Tuning a minibinder against a DUF4625 domain-containing protein

The binder covers a surface of the target, a DUF4625 domain-containing protein, that is made mostly of beta strands. Exposed aromatic rings lie among glutamates there, with a few loops completing the site. The binder has 63 residues and meets this surface with its second and third helices and its C-terminal tail. All structures here are predictions, and every effect on binding is computed from them rather than measured.

Target sequence: MKFVNFLLLFTFLLVTSCSNKPEPNLELFSPEAFAFDVGDYWEVNAEVYAKGFDYKESGDTVISKLVYWIDLVSPKGDTLKSIFDDSIEEYSNKVIPEMSLEAQLEIDTSYVKGNYKFIFNVKDDISKQKKSITAKFELE

Starting binder sequence: NEIEEFVEKLEQMLKNKSPEEVREEKREIKELVRDFIRENPDFKTEEIREVLEGLRDILRQYR

Here is the predicted structure of the unmutated complex.
Amino acid sequence: MKFVNFLLLFTFLLVTSCSNKPEPNLELFSPEAFAFDVGDYWEVNAEVYAKGFDYKESGDTVISKLVYWIDLVSPKGDTLKSIFDDSIEEYSNKVIPEMSLEAQLEIDTSYVKGNYKFIFNVKDDISKQKKSITAKFELE
Amino acid sequence: NEIEEFVEKLEQMLKNKSPEEVREEKREIKELVRDFIRENPDFKTEEIREVLEGLRDILRQYR
Repeated sequence: MKFVNFLLLFTFLLVTSCSNKPEPNLELFSPEAFAFDVGDYWEVNAEVYAKGFDYKESGDTVISKLVYWIDLVSPKGDTLKSIFDDSIEEYSNKVIPEMSLEAQLEIDTSYVKGNYKFIFNVKDDISKQKKSITAKFELE
Repeated sequence: NEIEEFVEKLEQMLKNKSPEEVREEKREIKELVRDFIRENPDFKTEEIREVLEGLRDILRQYR
């Protein structure tokens, strides 16, 4: 009886000690978009930072992967879905605390001047969490 | 050349910076690029592309 109870208690302690990894909580911050007049078109640079994404371990390597896509909102409110998409996979010997996600888009001169928005959509390919945030820019 | 010197100046702004400082300096760098293009209205499209390629390389290096 007493030895069986000790073994069950010991097994419980081992299970609880294996749960050291913090819960992933994907957050997006510092969204930015800047339009540069090239003459023949606008080049729009977009950037957002992500933190709280998950990771997996392979030996001494930590691996994180984010998938992201951008929707464009016109001054009238019309939305073009997924005008840019990409993914970033980072390898490190340490947990990666944050990543910047960037895009470079060419917008031709047929687009009306005015205030636009990007919607950044980011998916953590490991935790499956998804978040969105907006950045504003102007075509002048 | 003038563009190479400008891009080198931008790169120096990010050396030996904390992650938070890099984030803030990237914002400033984008403003400086916009100002540089505006201050050089005689740049042809190819020269503007060279500046923007330099910016892209910096942003990718300090991801």

Each mutant is built on and compared with the parent sequence, meaning the best design up to that point.

Under Arg23His, the predicted affinity of this binder moves downward. In helix 2, Arg23 lies against target Phe29 and Tyr49 and forms a salt bridge with Glu98, whereas histidine only grazes target Glu32. Binder Lys26 also loses its links to target Glu47 and Tyr49. The shorter, mostly neutral ring probably lacks the reach and charge this spot favors.

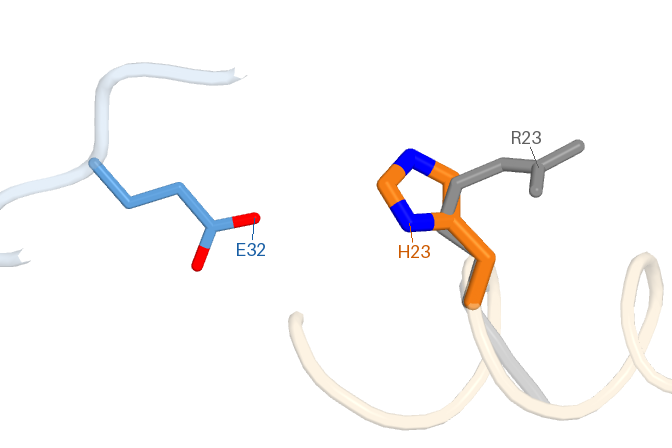
Arg23His near target Glu32, with the old binder laid onto the new pose; the old side chain is gray, the new one orange and target residues blue. Here and below, any dashes link polar atoms that lie close in one sampled model; a bond that most other predictions lack is treated as absent in the text.

Basically, Lys26His pushes predicted binding nowhere. The helix 2 lysine pairs with target Glu47 and hydrogen bonds to Tyr49 and Ser100, while histidine just brushes target Glu32, Glu47 and Tyr49. New salt bridges from binder Arg34 and Arg38 to target Glu140 may offset the loss. The parent sequence keeps its lysine.

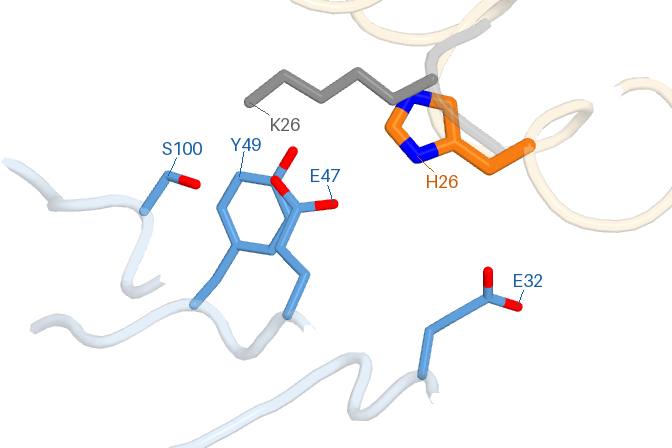
Lys26His with target Glu32, Glu47, Tyr49 and Ser100.

Mutant Arg34Tyr, modelled against the target, shows a large loss in affinity. Arg34, in helix 2, rests on target Phe34 and Phe36. Tyrosine keeps the first of those rings and hydrogen bonds to target Asn45, but the whole binder shifts and its Arg23 loses its partners. A rigid ring may not fit where a flexible chain does.

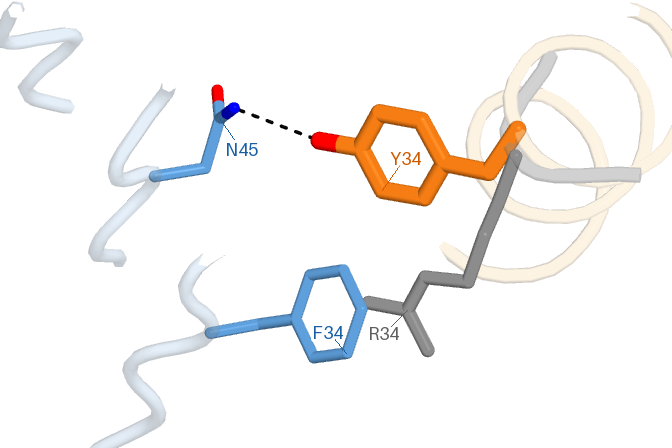
Arg34Tyr with target Phe34 and Asn45, the old binder laid onto the new pose.

With Val33Gly in place, the binder is predicted to fall far below the parent sequence. Valine sits against target Phe36, which glycine hardly reaches. No other contact changes, so the likely cost is lost hydrophobic cover for that ring, perhaps along with a floppier helix 2.

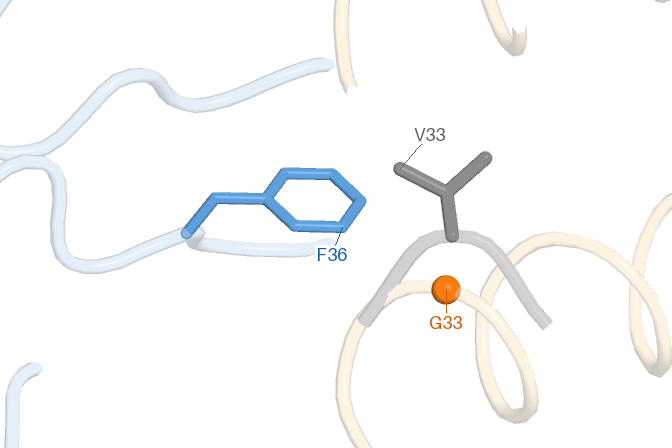
Val33Gly beside target Phe36.

Predicted affinity following Leu52Ile increases, and this mutant becomes the parent sequence. Both side chains reach from helix 3 to target Phe36 and Glu43, so the local contacts do not explain the gain. Elsewhere, binder Arg27 finds the backbone of target Ala33, and binder Arg34 and Arg38 pair with target Glu140, while some other helix 2 contacts drop away. Isoleucine may seat the helices a little differently.

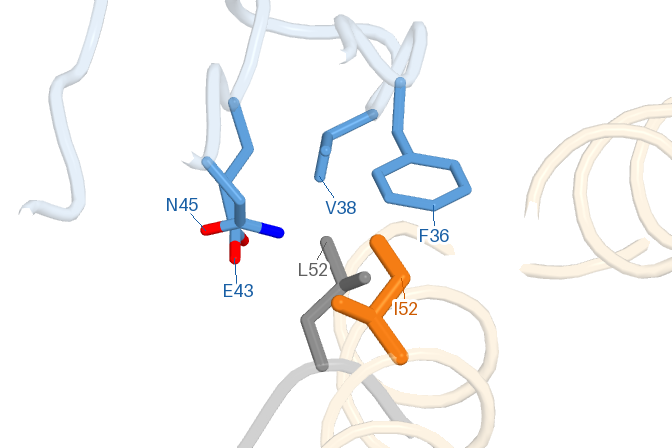
Leu52Ile among target Phe36, Val38, Glu43 and Asn45.

Under Val33Thr, computed affinity moves sharply downward. Threonine has nearly the shape of valine and still touches target Phe36, but it swaps a methyl for a hydroxyl. Taken with the glycine result, this suggests that the position needs both bulk and nonpolar character.

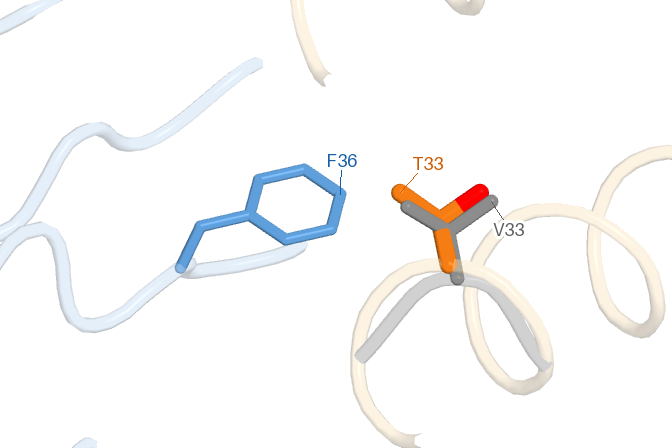
Val33Thr beside target Phe36.

Arg63Leu pushes predicted binding a long way down. In the parent sequence, this tail arginine forms a salt bridge with target Glu102, which leucine trades for contact with target Tyr49. A greasy side chain seems a poor match for such an acidic patch.

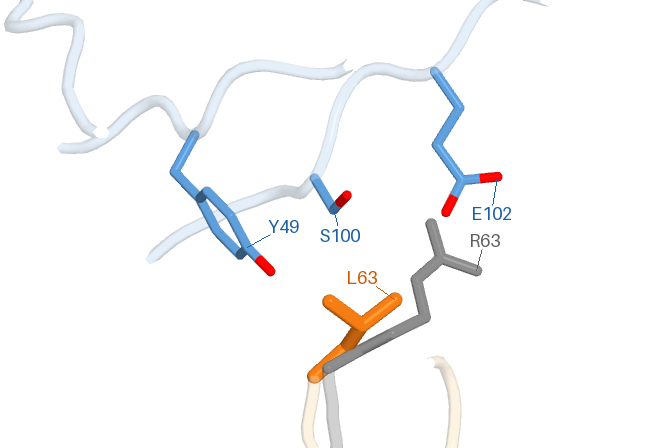
Arg63Leu with target Tyr49, Ser100 and Glu102.

The double mutant Arg34Asp and Ile37Asp shows a large loss in predicted affinity. Beforehand, Arg34 lies on target Phe34 and Phe36 and pairs with Glu140, while binder Ile37 lightly touches target Phe36 and Asp37. The mutant cannot be placed reliably, so there are no new contacts to read. Repulsion from the acidic surface is plausible, though neither mutation can be blamed alone.

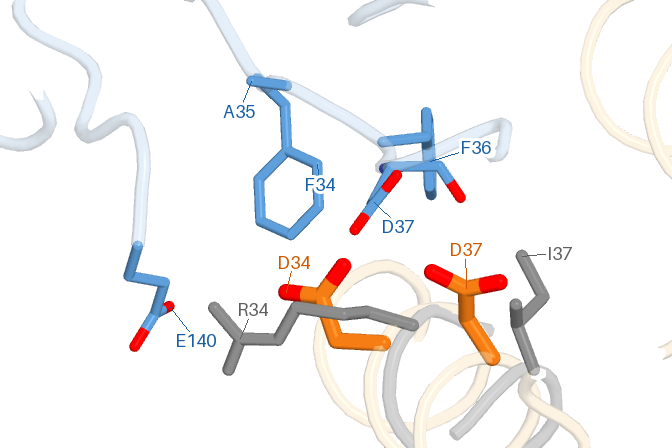
Arg34Asp and Ile37Asp, laid onto the earlier design's pose, near target Phe34, Phe36, Asp37 and Glu140.

With Ile48Leu in place, the binder is expected to underperform the parent sequence. Either isomer contacts target Val38 from helix 3, leaving no obvious local cause. Binder Arg27, Arg34 and Thr45 let go of target Ala33, Glu140 and Val38 respectively, while some starting contacts return, so the cost may be indirect.

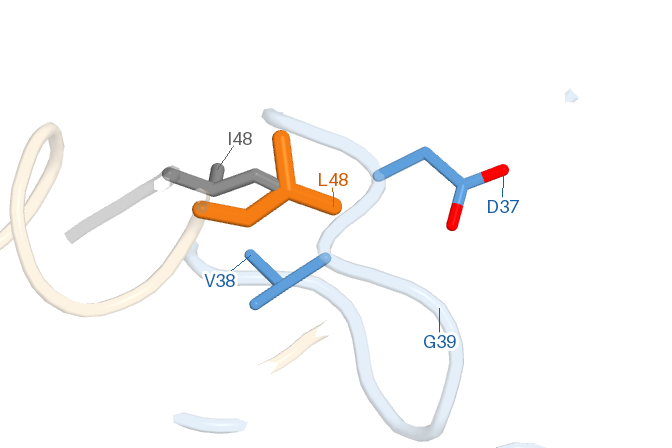
Ile48Leu with target Asp37, Val38 and Gly39.

Modelled affinity following Arg49Leu increases, and the mutation is carried forward. The helix 3 arginine leans on target Tyr41 and hydrogen bonds to it, whereas leucine settles against target Val38. That nonpolar pairing presumably suits the loop better, even though binder Ile52 loses touch with target Glu43.

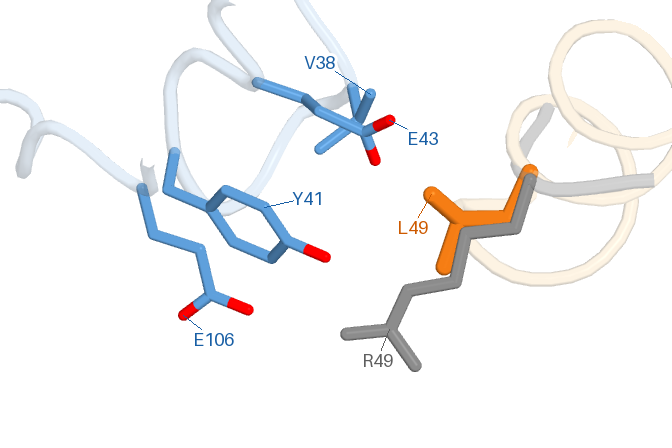
Arg49Leu with target Val38, Tyr41, Glu43 and Glu106.

Under Arg34Thr, predicted affinity moves downward. Arginine lies on target Phe34 and bridges to Glu140, while threonine only skims target Phe34 and Phe36. Binder Leu49 also comes off target Val38. Every replacement tried at binder position 34 is consistent with a need for length and positive charge.

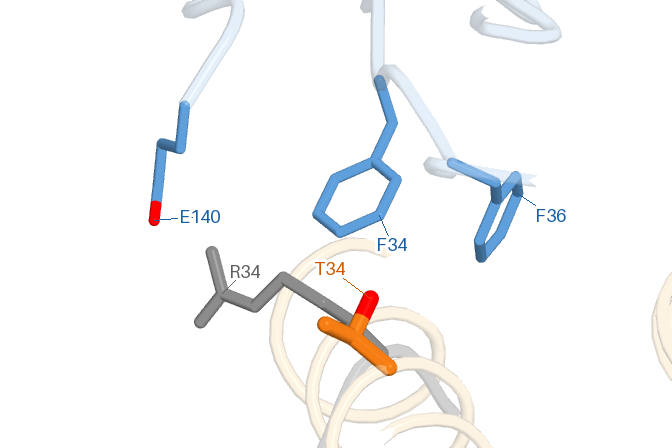
Arg34Thr with target Phe34, Phe36 and Glu140.

Basically, Ile48Leu together with Arg56Ala pushes computed binding downward. Binder position 48 stays on target Val38, but alanine gives up the helix 3 arginine's salt bridge to target Glu43 and hydrogen bond to Gln104, with no stable contact in return. Since Ile48Leu alone is unfavorable in an earlier parent sequence, the share due to Arg56Ala is unclear.

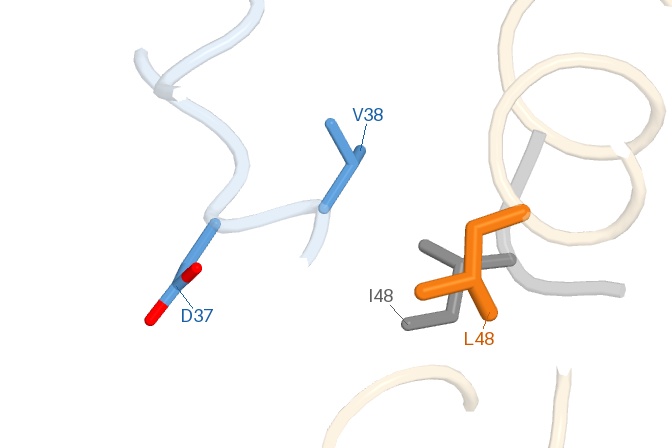
Ile48Leu with target Asp37 and Val38.

The mutant carrying Lys30His and Glu31Val shows a gain in predicted affinity, and both mutations join the parent sequence. These helix 2 positions keep their partners, target Phe34 and Phe36 for the first and Phe34 for the second. Meanwhile, binder Ile37 and Leu55 close onto target Phe36, and binder Ile52 regains target Glu43. Less charge beside the rings may allow snugger packing, but the credit belongs to the pair.

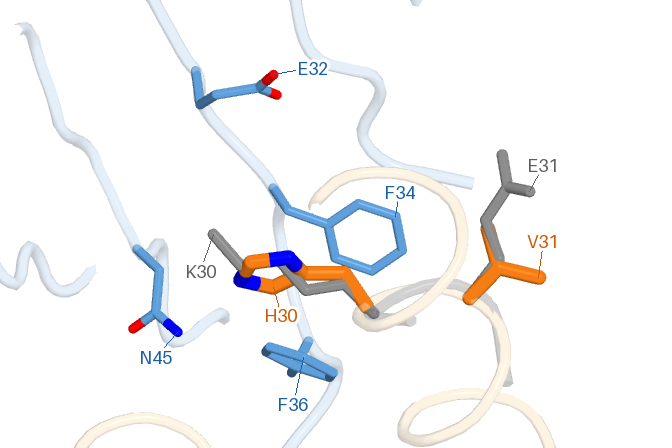
Lys30His and Glu31Val with target Glu32, Phe34, Phe36 and Asn45.

With Lys26Trp in place, the binder is predicted to outperform the parent sequence, and it takes over that role. Lysine's salt bridge to target Glu47 and hydrogen bond to Tyr49 give way to an indole spread across target Glu32, Ala33, Phe34, Asn45 and Glu47. Binder Arg63 now reaches target Glu47 and Ser100, and binder Arg60 rests on target Glu102. Broad coverage of the strands probably supplies what the smaller histidine cannot.

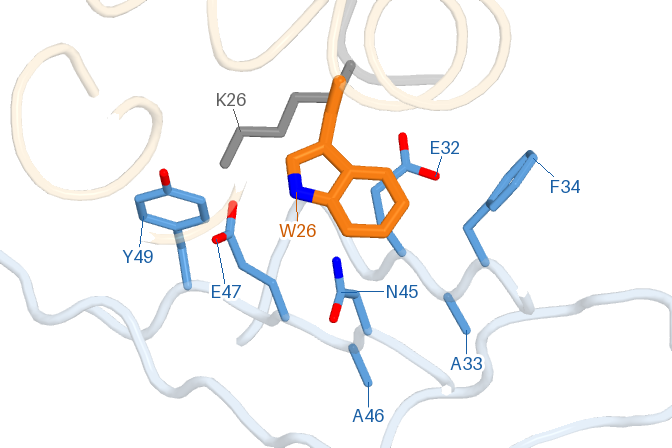
Lys26Trp with target Glu32, Ala33, Phe34, Asn45, Glu47 and Tyr49.

Expected affinity following Ile48Tyr is roughly maintained, so isoleucine stays. Tyrosine touches target Val38 just as isoleucine does. Binder Thr45 picks up target Tyr41, while binder Arg60 stops resting on target Glu102. The contacts do not show why tyrosine is tolerated here when leucine is not.

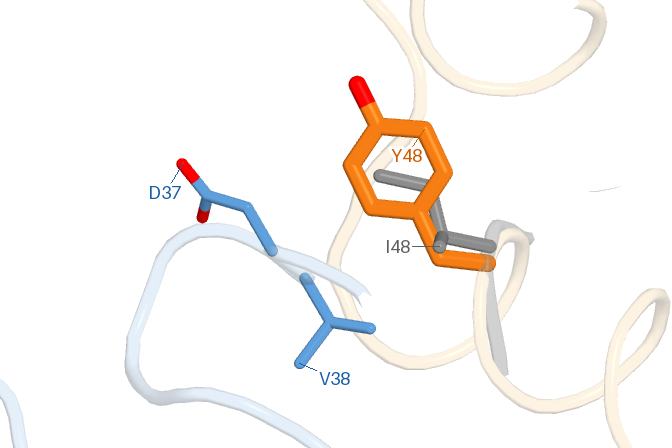
Ile48Tyr beside target Asp37 and Val38.

Under Trp26Leu and His30Leu together, modelled affinity moves downward. Leu26 keeps only target Glu32 and Glu47 from the tryptophan's footprint. Binder Leu30 stays on target Phe34 and Phe36 and adds Glu32, but loses the histidine's contact and hydrogen bond with target Asn45. Either the smaller footprint or the missing polar link could be responsible.

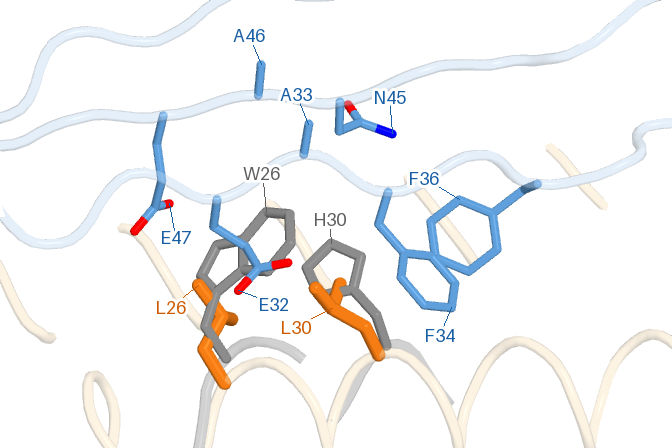
Trp26Leu and His30Leu with target Glu32, Phe34, Phe36, Asn45 and Glu47.

Arg63Gln pushes predicted binding essentially nowhere, and the parent sequence keeps arginine. That side chain pairs with target Glu47 and Glu102, hydrogen bonds to Ser100 and touches Tyr49. Glutamine hydrogen bonds to the same glutamates and serine. Given the leucine result, polar bonding may matter more here than charge, although the two mutants come from different parent sequences.

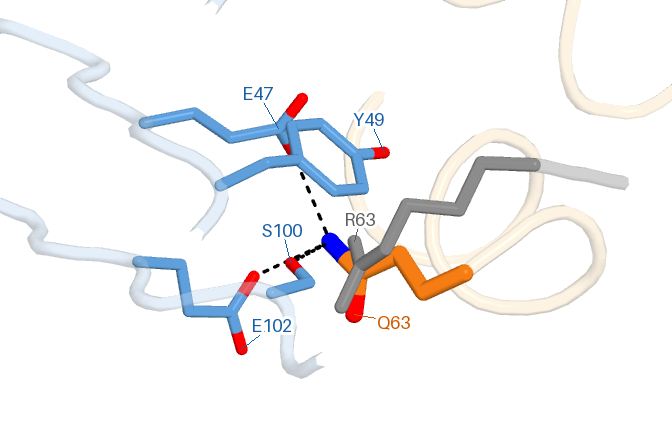
Arg63Gln with target Glu47, Tyr49, Ser100 and Glu102.

The best design overall carries Lys26Trp, Lys30His, Glu31Val, Arg49Leu and Leu52Ile. It is predicted to bind far better than the starting binder, and its interface is modelled with confidence.

Final binder sequence: NEIEEFVEKLEQMLKNKSPEEVREEWREIHVLVRDFIRENPDFKTEEILEVIEGLRDILRQYR

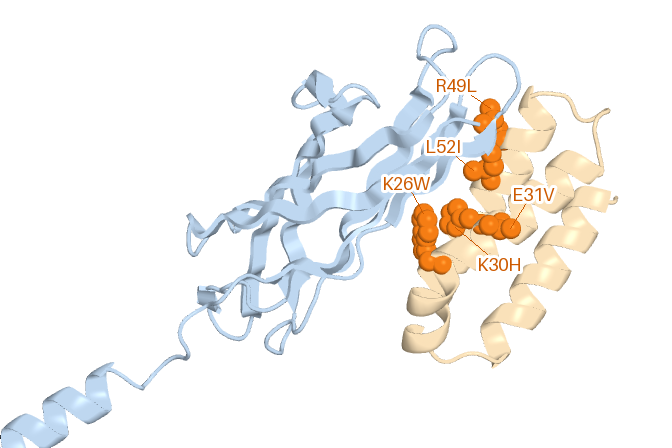
The whole final complex, with the target pale blue, the binder pale orange and side chains that differ from the start as orange spheres.

What the predictions favor on this target is a largely nonpolar center with long polar side chains around it. Target Phe34 and Phe36 form that center, covered by binder His30, Val31, Val33, Ile37, Ile52 and Leu55, with a broad aromatic at binder position 26 extending across the strands. His30 and Val31 are supported only as a pair. Against the target's Val38 loop, the models prefer leucine at binder position 49 and either isoleucine or tyrosine at 48.

Around the rim, they favor arginine at binder positions 23 and 34, where it can lie on an aromatic ring and still reach target Glu98 or Glu140, and a hydrogen bond donor at 63. Binder Arg56 looks worth keeping for its link to target Glu43, though it is never changed alone. The binder changes to avoid are glycine or a hydroxyl at 33, histidine at 23, short or aromatic side chains at 34, paired acids at 34 and 37, paired leucines at 26 and 30, and leucine at 48 or 63.